Antibody variants against a HicA family toxin

The target is an addiction module toxin of the HicA family, and the binder is an antibody Fv with a heavy and a light chain.

Target sequence: MSSRLPRVSATEVIKVLEKIGFALSRQSGSHKIYKNAEGRRVTMPYHGNTILKLKTFKSILSDAGLTIEEFIELLKSS

Starting antibody: VH: QVQLVQSGAEVKKPGASVKVSCKAFGYDFLDYGIHWVRQAPGQGLEWVGWILPILGRTNYAQKFQGRVTMTRDTSISTAYMELSRLRSDDTAVYYCARSKNVTRGLDIWGQGTMVTVSS VL: DIQMTQSPSSVSASVGDRVTIACRASESVENYLNWYQQRPGKAPQLLIYAASNLQSGVPSRFSGSGSGTDFTLTINSLQPEDFATYYCQQGLSAPFTFGGGTKLEIK

Modelled complex:
């Protein structure tokens, strides 16, 4: 029903971002800023093992230009 | 070792199309973006566009929108650039080059493919 | 599009000299600035990424500095193999534009 979004950690999301060309740009307070070659910017919570709140995860997918399906496929290929 | 090997030189008439290949060796093709950069004789470097092989996502310089198509075949670790409706000022060496991400630049370049457009 | 302006367009120098090449962006590119060396008839080679980081295998006589809009490549104690054309490139956002190049010639 509403299980279309996986429960993922910041570490898992960072791995996917890196696969699609994002790199750490800077750290601002409790957050890390990732940027890619398209000029997209993603703000990531600092604590790597924390499971992301769903609203935060949705925002990250949108900022990264990823569909849920693309994210799941990239995560599985890790 | 790590290298990008491009297809051979091409001679084309105005209005034709050309498709240049770029085969990756010695690294995981899906981990790096592929950029295309051209250089007209005696001129500087001009960015044409970019493909992200893992997704097939592309971005083209505005000047080439509608004339360039970048594709890849992940099963043979090969990227392609096709440029259509060629004109004499498309005569250039076309390079492919890889980039890990926005912070690392173009660290490995292909040998270049000369494309000559003449009547 | 971000315009990249290099100066000078050419420079003559002798082995052992210190050479400085400038690159200016039309708007801030933060530290996303790369430098390449191109020898005649060859593909470009990455020298410096993210303004100041030496690519693996690049001699320490090369250095990069700057941020925002103004960047500099410096070659200390010029060697014969350094006579080439040098390009800057912004890596912040597509299109990833290059400077016009600086040709370094032997005096």

The site on the target takes in helical residues such as I20, E70 and L74, strand residues such as A23, K35 and N36, and loop residues such as G21, A37, E38 and G65. Numbering is sequential along each chain and follows no antibody scheme. All structures and binding outcomes here are computational estimates, and none has been measured. Each variant is made from, and compared with, the best design so far, called the reference.

1. Following light S93→L, how does the binder compare with the reference in binding the target? Result: It is predicted to bind comparably. The serine, in CDR-L3, only grazes target A37. Leucine extends to target E38 and G39 as well, but just as lightly, so its added hydrophobic surface seems to find little use. The reference stays.

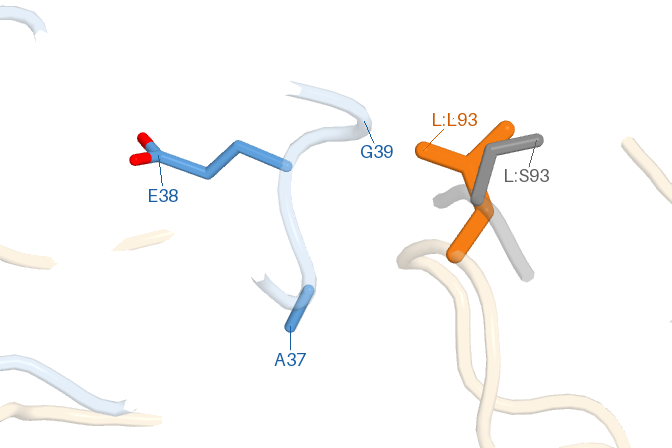
Light S93→L beside target A37, E38 and G39, with the old side chain gray, the new one orange and target residues blue. Dashes in these pictures mark polar contacts in a single prediction; a bond that most other predictions lack is treated as absent in the text.

2. Does the heavy V102→S variant lose affinity for the target? Result: Yes, it is predicted to lose affinity. The valine, in CDR-H3, rests against target N36 and A37. The variant cannot be placed reliably on the target, but a small, polar serine plausibly gives up that packing. Valine stays.

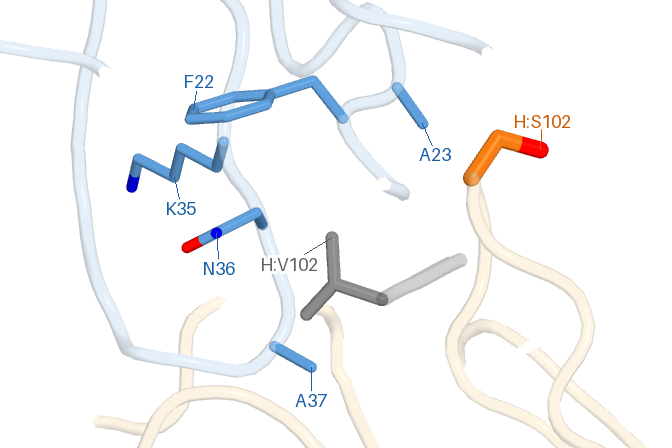
Heavy V102→S, overlaid on the earlier design's pose, with target F22, A23, K35, N36 and A37.

3. What happens to binding when the binder carries heavy R57→N? Result: Predicted binding deteriorates sharply. Although it lies near the like charge of target R40, this CDR-H2 arginine forms salt bridges with target E38 and E70 and a hydrogen bond to the target G65 backbone. The new contacts are uncertain, but asparagine is short and neutral and cannot supply those salt bridges. Arginine is retained.

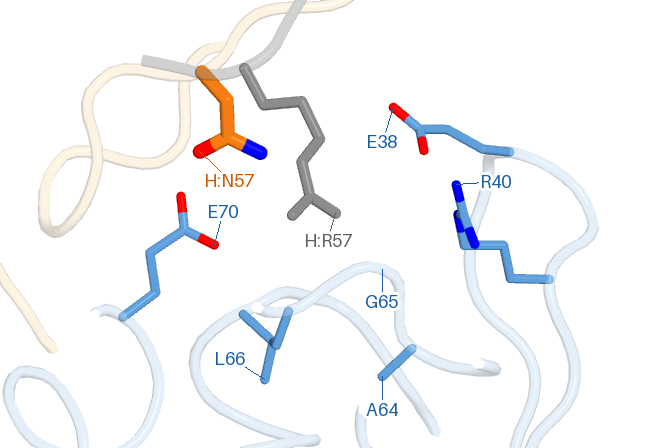
Heavy R57→N with target E38, R40, G65 and E70.

4. Does light Y32→S/F96→L compromise binding? Result: It doesn't; it is predicted to strengthen it. In CDR-L1, Y32 hydrogen-bonds to target S25, whereas serine has no lasting contact. In CDR-L3, F96 lies against target A37, which leucine only brushes. Elsewhere, heavy N59 gains packing against target E38, while heavy W50 and V102 lose theirs against target A37. These contacts do not readily explain the gain, and neither mutation can be credited alone. This variant becomes the reference.

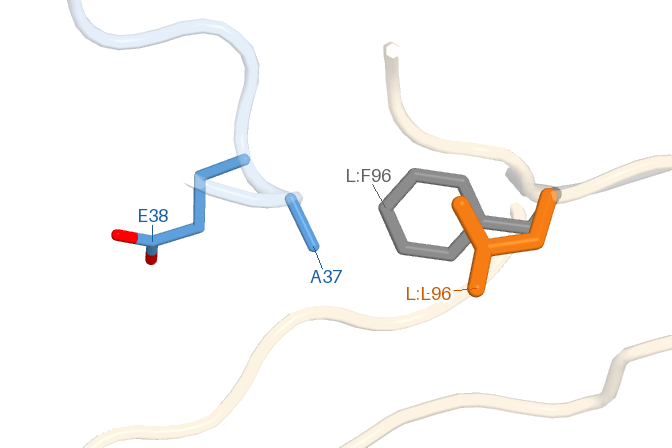
Light F96→L with target A37 and E38.

5. Does heavy V102→I make this antibody a weaker binder? Result: No, it is modelled as a stronger one. In the current reference, valine sits against target N36, and its backbone hydrogen-bonds to that of target G21. Isoleucine lacks that bond but packs along target K35, N36 and A37. Taken with the serine result, this suggests that the position rewards hydrophobic bulk that covers more of this stretch. The mutation is carried forward.

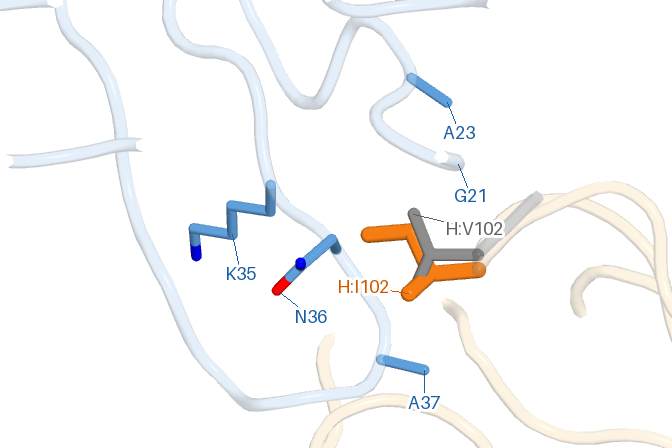
Heavy V102→I with target G21, A23, K35, N36 and A37.

6. Is the interaction likely to be reinforced by heavy N101→L/light E30→L? Result: No, it is predicted to be severely undermined. Heavy N101, in CDR-H3, fits against target G21 and A23. Light E30, in CDR-L1, hydrogen-bonds to target S25 and forms a salt bridge with target K35. No dependable pose emerges for the variant. Leucine cannot replace the glutamate's polar bonds, but either mutation could be responsible, and neither is kept.

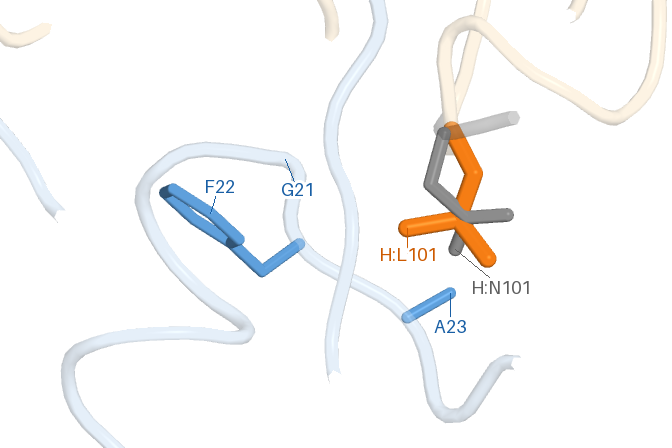
Heavy N101→L, overlaid on the earlier design's pose, with target G21, F22 and A23.

7. Following light L92→I, how does binding compare with that of the reference? Result: It is expected to be comparable. This CDR-L3 leucine skims target K35, N36, A37 and G39, and isoleucine skims only N36 and G39. With such faint contact, moving the side chain's branch point probably matters little. The reference is unchanged.

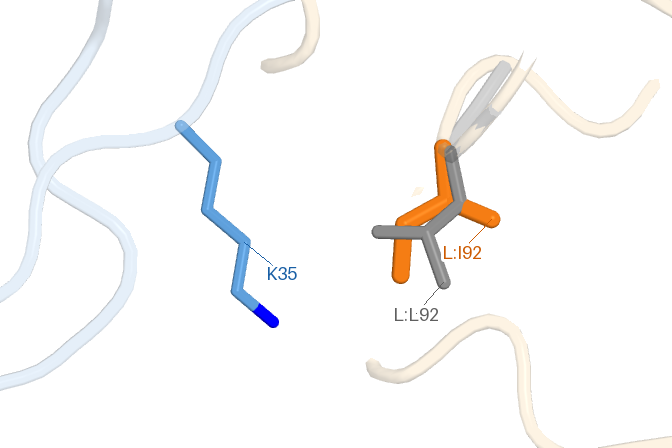
Light L92→I with target K35.

8. Does the heavy K100→Y/light S32→Y variant lose affinity? Result: No, predicted affinity is preserved. Heavy position 100, in CDR-H3, hardly meets target G21 as either lysine or tyrosine. Light S32 has no stable contact, and the restored tyrosine just grazes target L24 and S25. Both rings appear to remain at the margin of the interface, and neither is adopted.

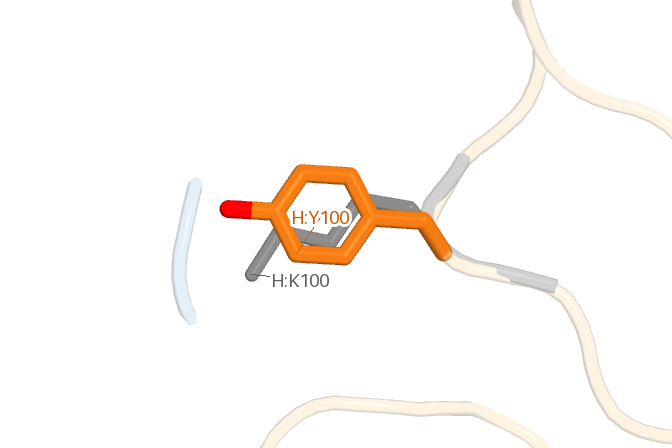
Heavy K100→Y, with no target residue near enough to be drawn.

9. What happens to binding when the binder carries light S93→Y? Result: It is predicted to deteriorate. Serine lightly touches target A37 and G39, and tyrosine lightly touches target K35 and A37. However, neighboring light A94 loses its backbone hydrogen bond to the backbone of target A37. Since leucine is tolerated here, the bulkier, rigid ring may be what shifts the loop. Serine stays.

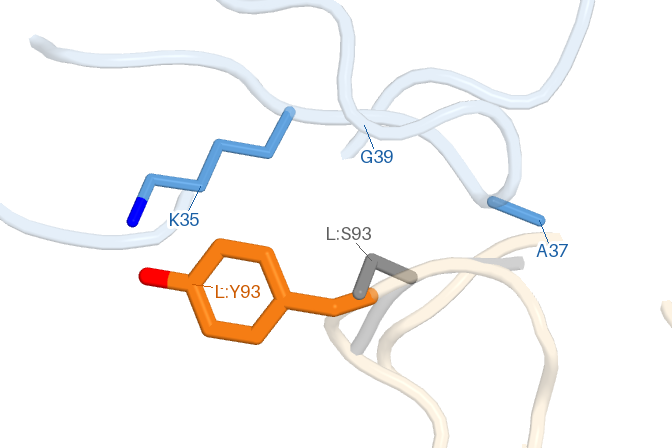
Light S93→Y with target K35, A37 and G39.

10. Does heavy R57→Y compromise binding? Result: Yes, computed binding is compromised. In this reference, arginine forms a salt bridge with target E38 and hydrogen-bonds to the backbone of target A64 and G65. Tyrosine keeps the G65 bond and both hydrogen-bonds to and leans on target E70, while heavy L55 loses its packing there. As with asparagine, the missing positive charge is a likely cost. The mutation is dropped.

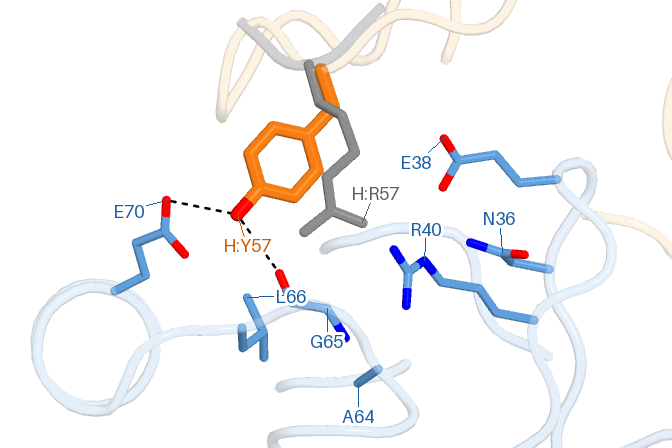
Heavy R57→Y with target E38, R40, A64, G65 and E70.

11. Does heavy L55→K make this antibody a weaker binder? Result: Yes, it is predicted to be far weaker. The leucine, in CDR-H2, nestles against target I20 and E70. Lysine might seem a good partner for that glutamate, but the variant has no trustworthy pose to show such a pairing. A charge beside hydrophobic target I20 is probably a poor substitute for nonpolar packing. Leucine remains.

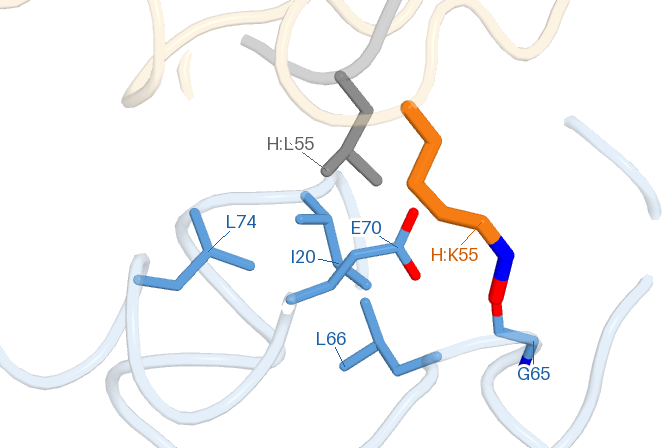
Heavy L55→K with target I20, L66, E70 and L74.

12. Is the interaction likely to be reinforced by heavy I54→Y? Result: No, it is expected to be undermined. This CDR-H2 isoleucine packs against target L74. Tyrosine meets target E73, L74 and S77 and adds a hydrogen bond to E73, so the contacts alone do not explain the decline. A compact aliphatic side chain may simply suit this helix surface better. Isoleucine is retained.

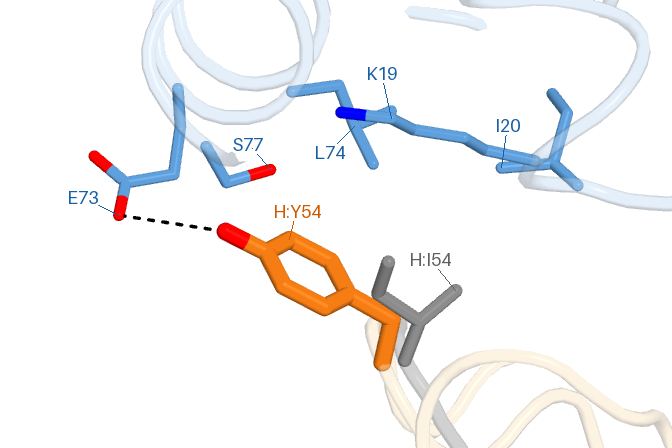
Heavy I54→Y with target E73, L74 and S77.

13. Following heavy L52→N, how does the binder compare with the reference? Result: It is predicted to bind far worse. The CDR-H2 leucine lies against target I20, whereas asparagine hydrogen-bonds to the target K19 backbone. Heavy I54 gains packing against target K19. Heavy R57 trades its salt bridge with target E38 for one with E70 and loses its bond to target A64. The leucine thus seems to provide hydrophobic contact and also help position the loop. It stays.

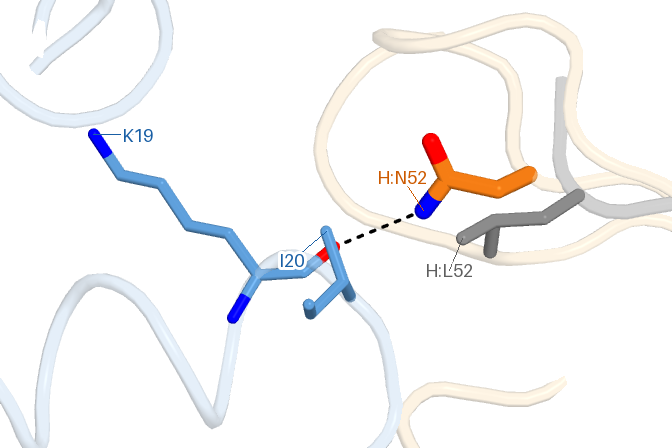
Heavy L52→N with target K19 and I20.

14. Does the heavy L52→V/R57→Q variant lose affinity? Result: Yes, a large loss is predicted. Its placement on the target is uncertain. Valine may be too short to reach target I20 as leucine does, and neutral glutamine cannot reproduce arginine's salt bridge with target E38. Both ideas fit the earlier variants, although the two effects cannot be separated here. The reference stands.

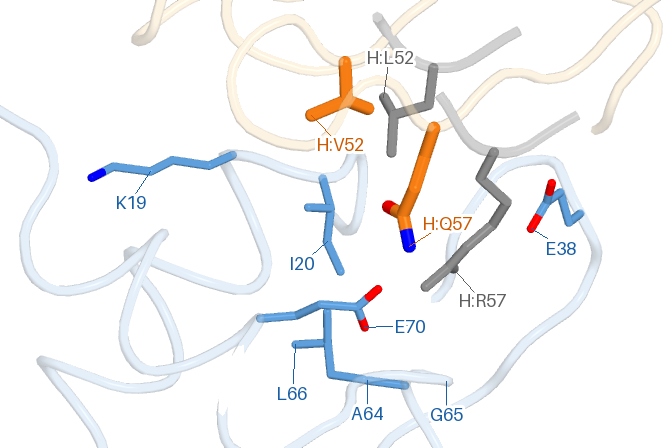
Heavy L52→V/R57→Q with target I20, E38, A64, G65 and E70.

15. What happens to binding when the binder carries light A94→F? Result: Predicted binding improves greatly. The alanine, in CDR-L3, shares a backbone-to-backbone hydrogen bond with target A37. Phenylalanine keeps it and adds packing against target A37 and E38, although light E30 loses its hydrogen bond to target S25. The ring probably helps by covering a loop that the backbone already holds. This variant becomes the reference.

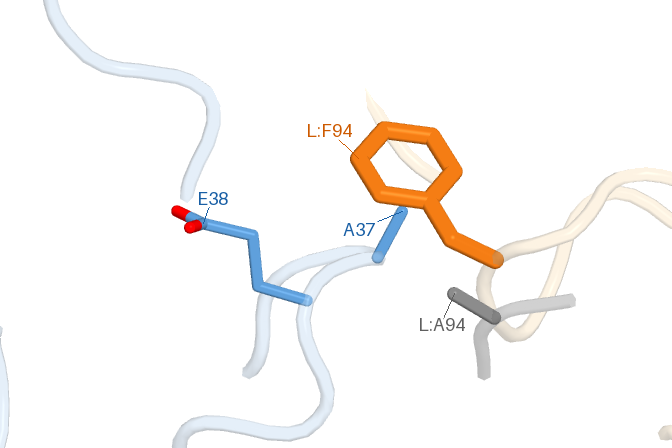
Light A94→F with target A37 and E38.

The best design overall carries heavy V102→I and light Y32→S/A94→F/F96→L. It is predicted to bind far better than the starting antibody, and its interface is modelled with confidence.

Final antibody: VH: QVQLVQSGAEVKKPGASVKVSCKAFGYDFLDYGIHWVRQAPGQGLEWVGWILPILGRTNYAQKFQGRVTMTRDTSISTAYMELSRLRSDDTAVYYCARSKNITRGLDIWGQGTMVTVSS VL: DIQMTQSPSSVSASVGDRVTIACRASESVENSLNWYQQRPGKAPQLLIYAASNLQSGVPSRFSGSGSGTDFTLTINSLQPEDFATYYCQQGLSFPLTFGGGTKLEIK

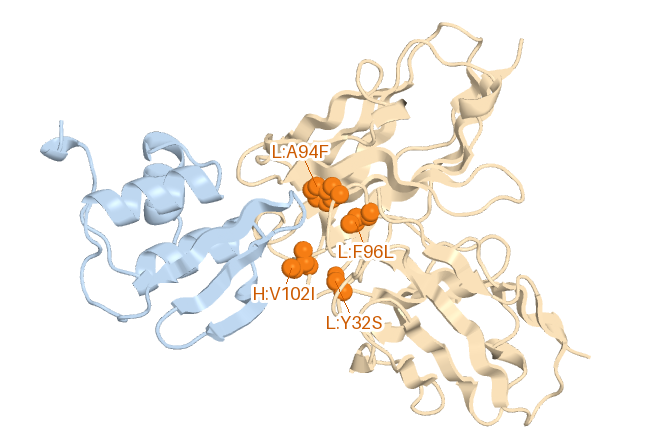
The whole final complex, with the target pale blue, the binder pale orange and side chains that differ from the start as orange spheres.

For this target, the predictions favor aliphatic side chains in CDR-H2: heavy L52 and L55 against target I20, and heavy I54 against target L74. Beside them, they favor arginine at heavy 57, which pairs with target E38 and bonds to the target G65 backbone. Along target K35 to E38, they favor ample hydrophobic cover from isoleucine at heavy 102 and phenylalanine at light 94, with the latter's backbone bond to target A37 intact. Heavy W50 on target E38, heavy N101 on target G21 and A23, and light E30 paired with target K35 complete the interface, though none is tested alone.

The predictions argue against polar replacements at heavy 52, 55 and 102, neutral ones at heavy 57, tyrosine at heavy 54 or light 93, and leucine at both heavy 101 and light 30. Added bulk is favored where it packs against the target's K35 to E38 stretch, and brings no expected gain where it only grazes the surface.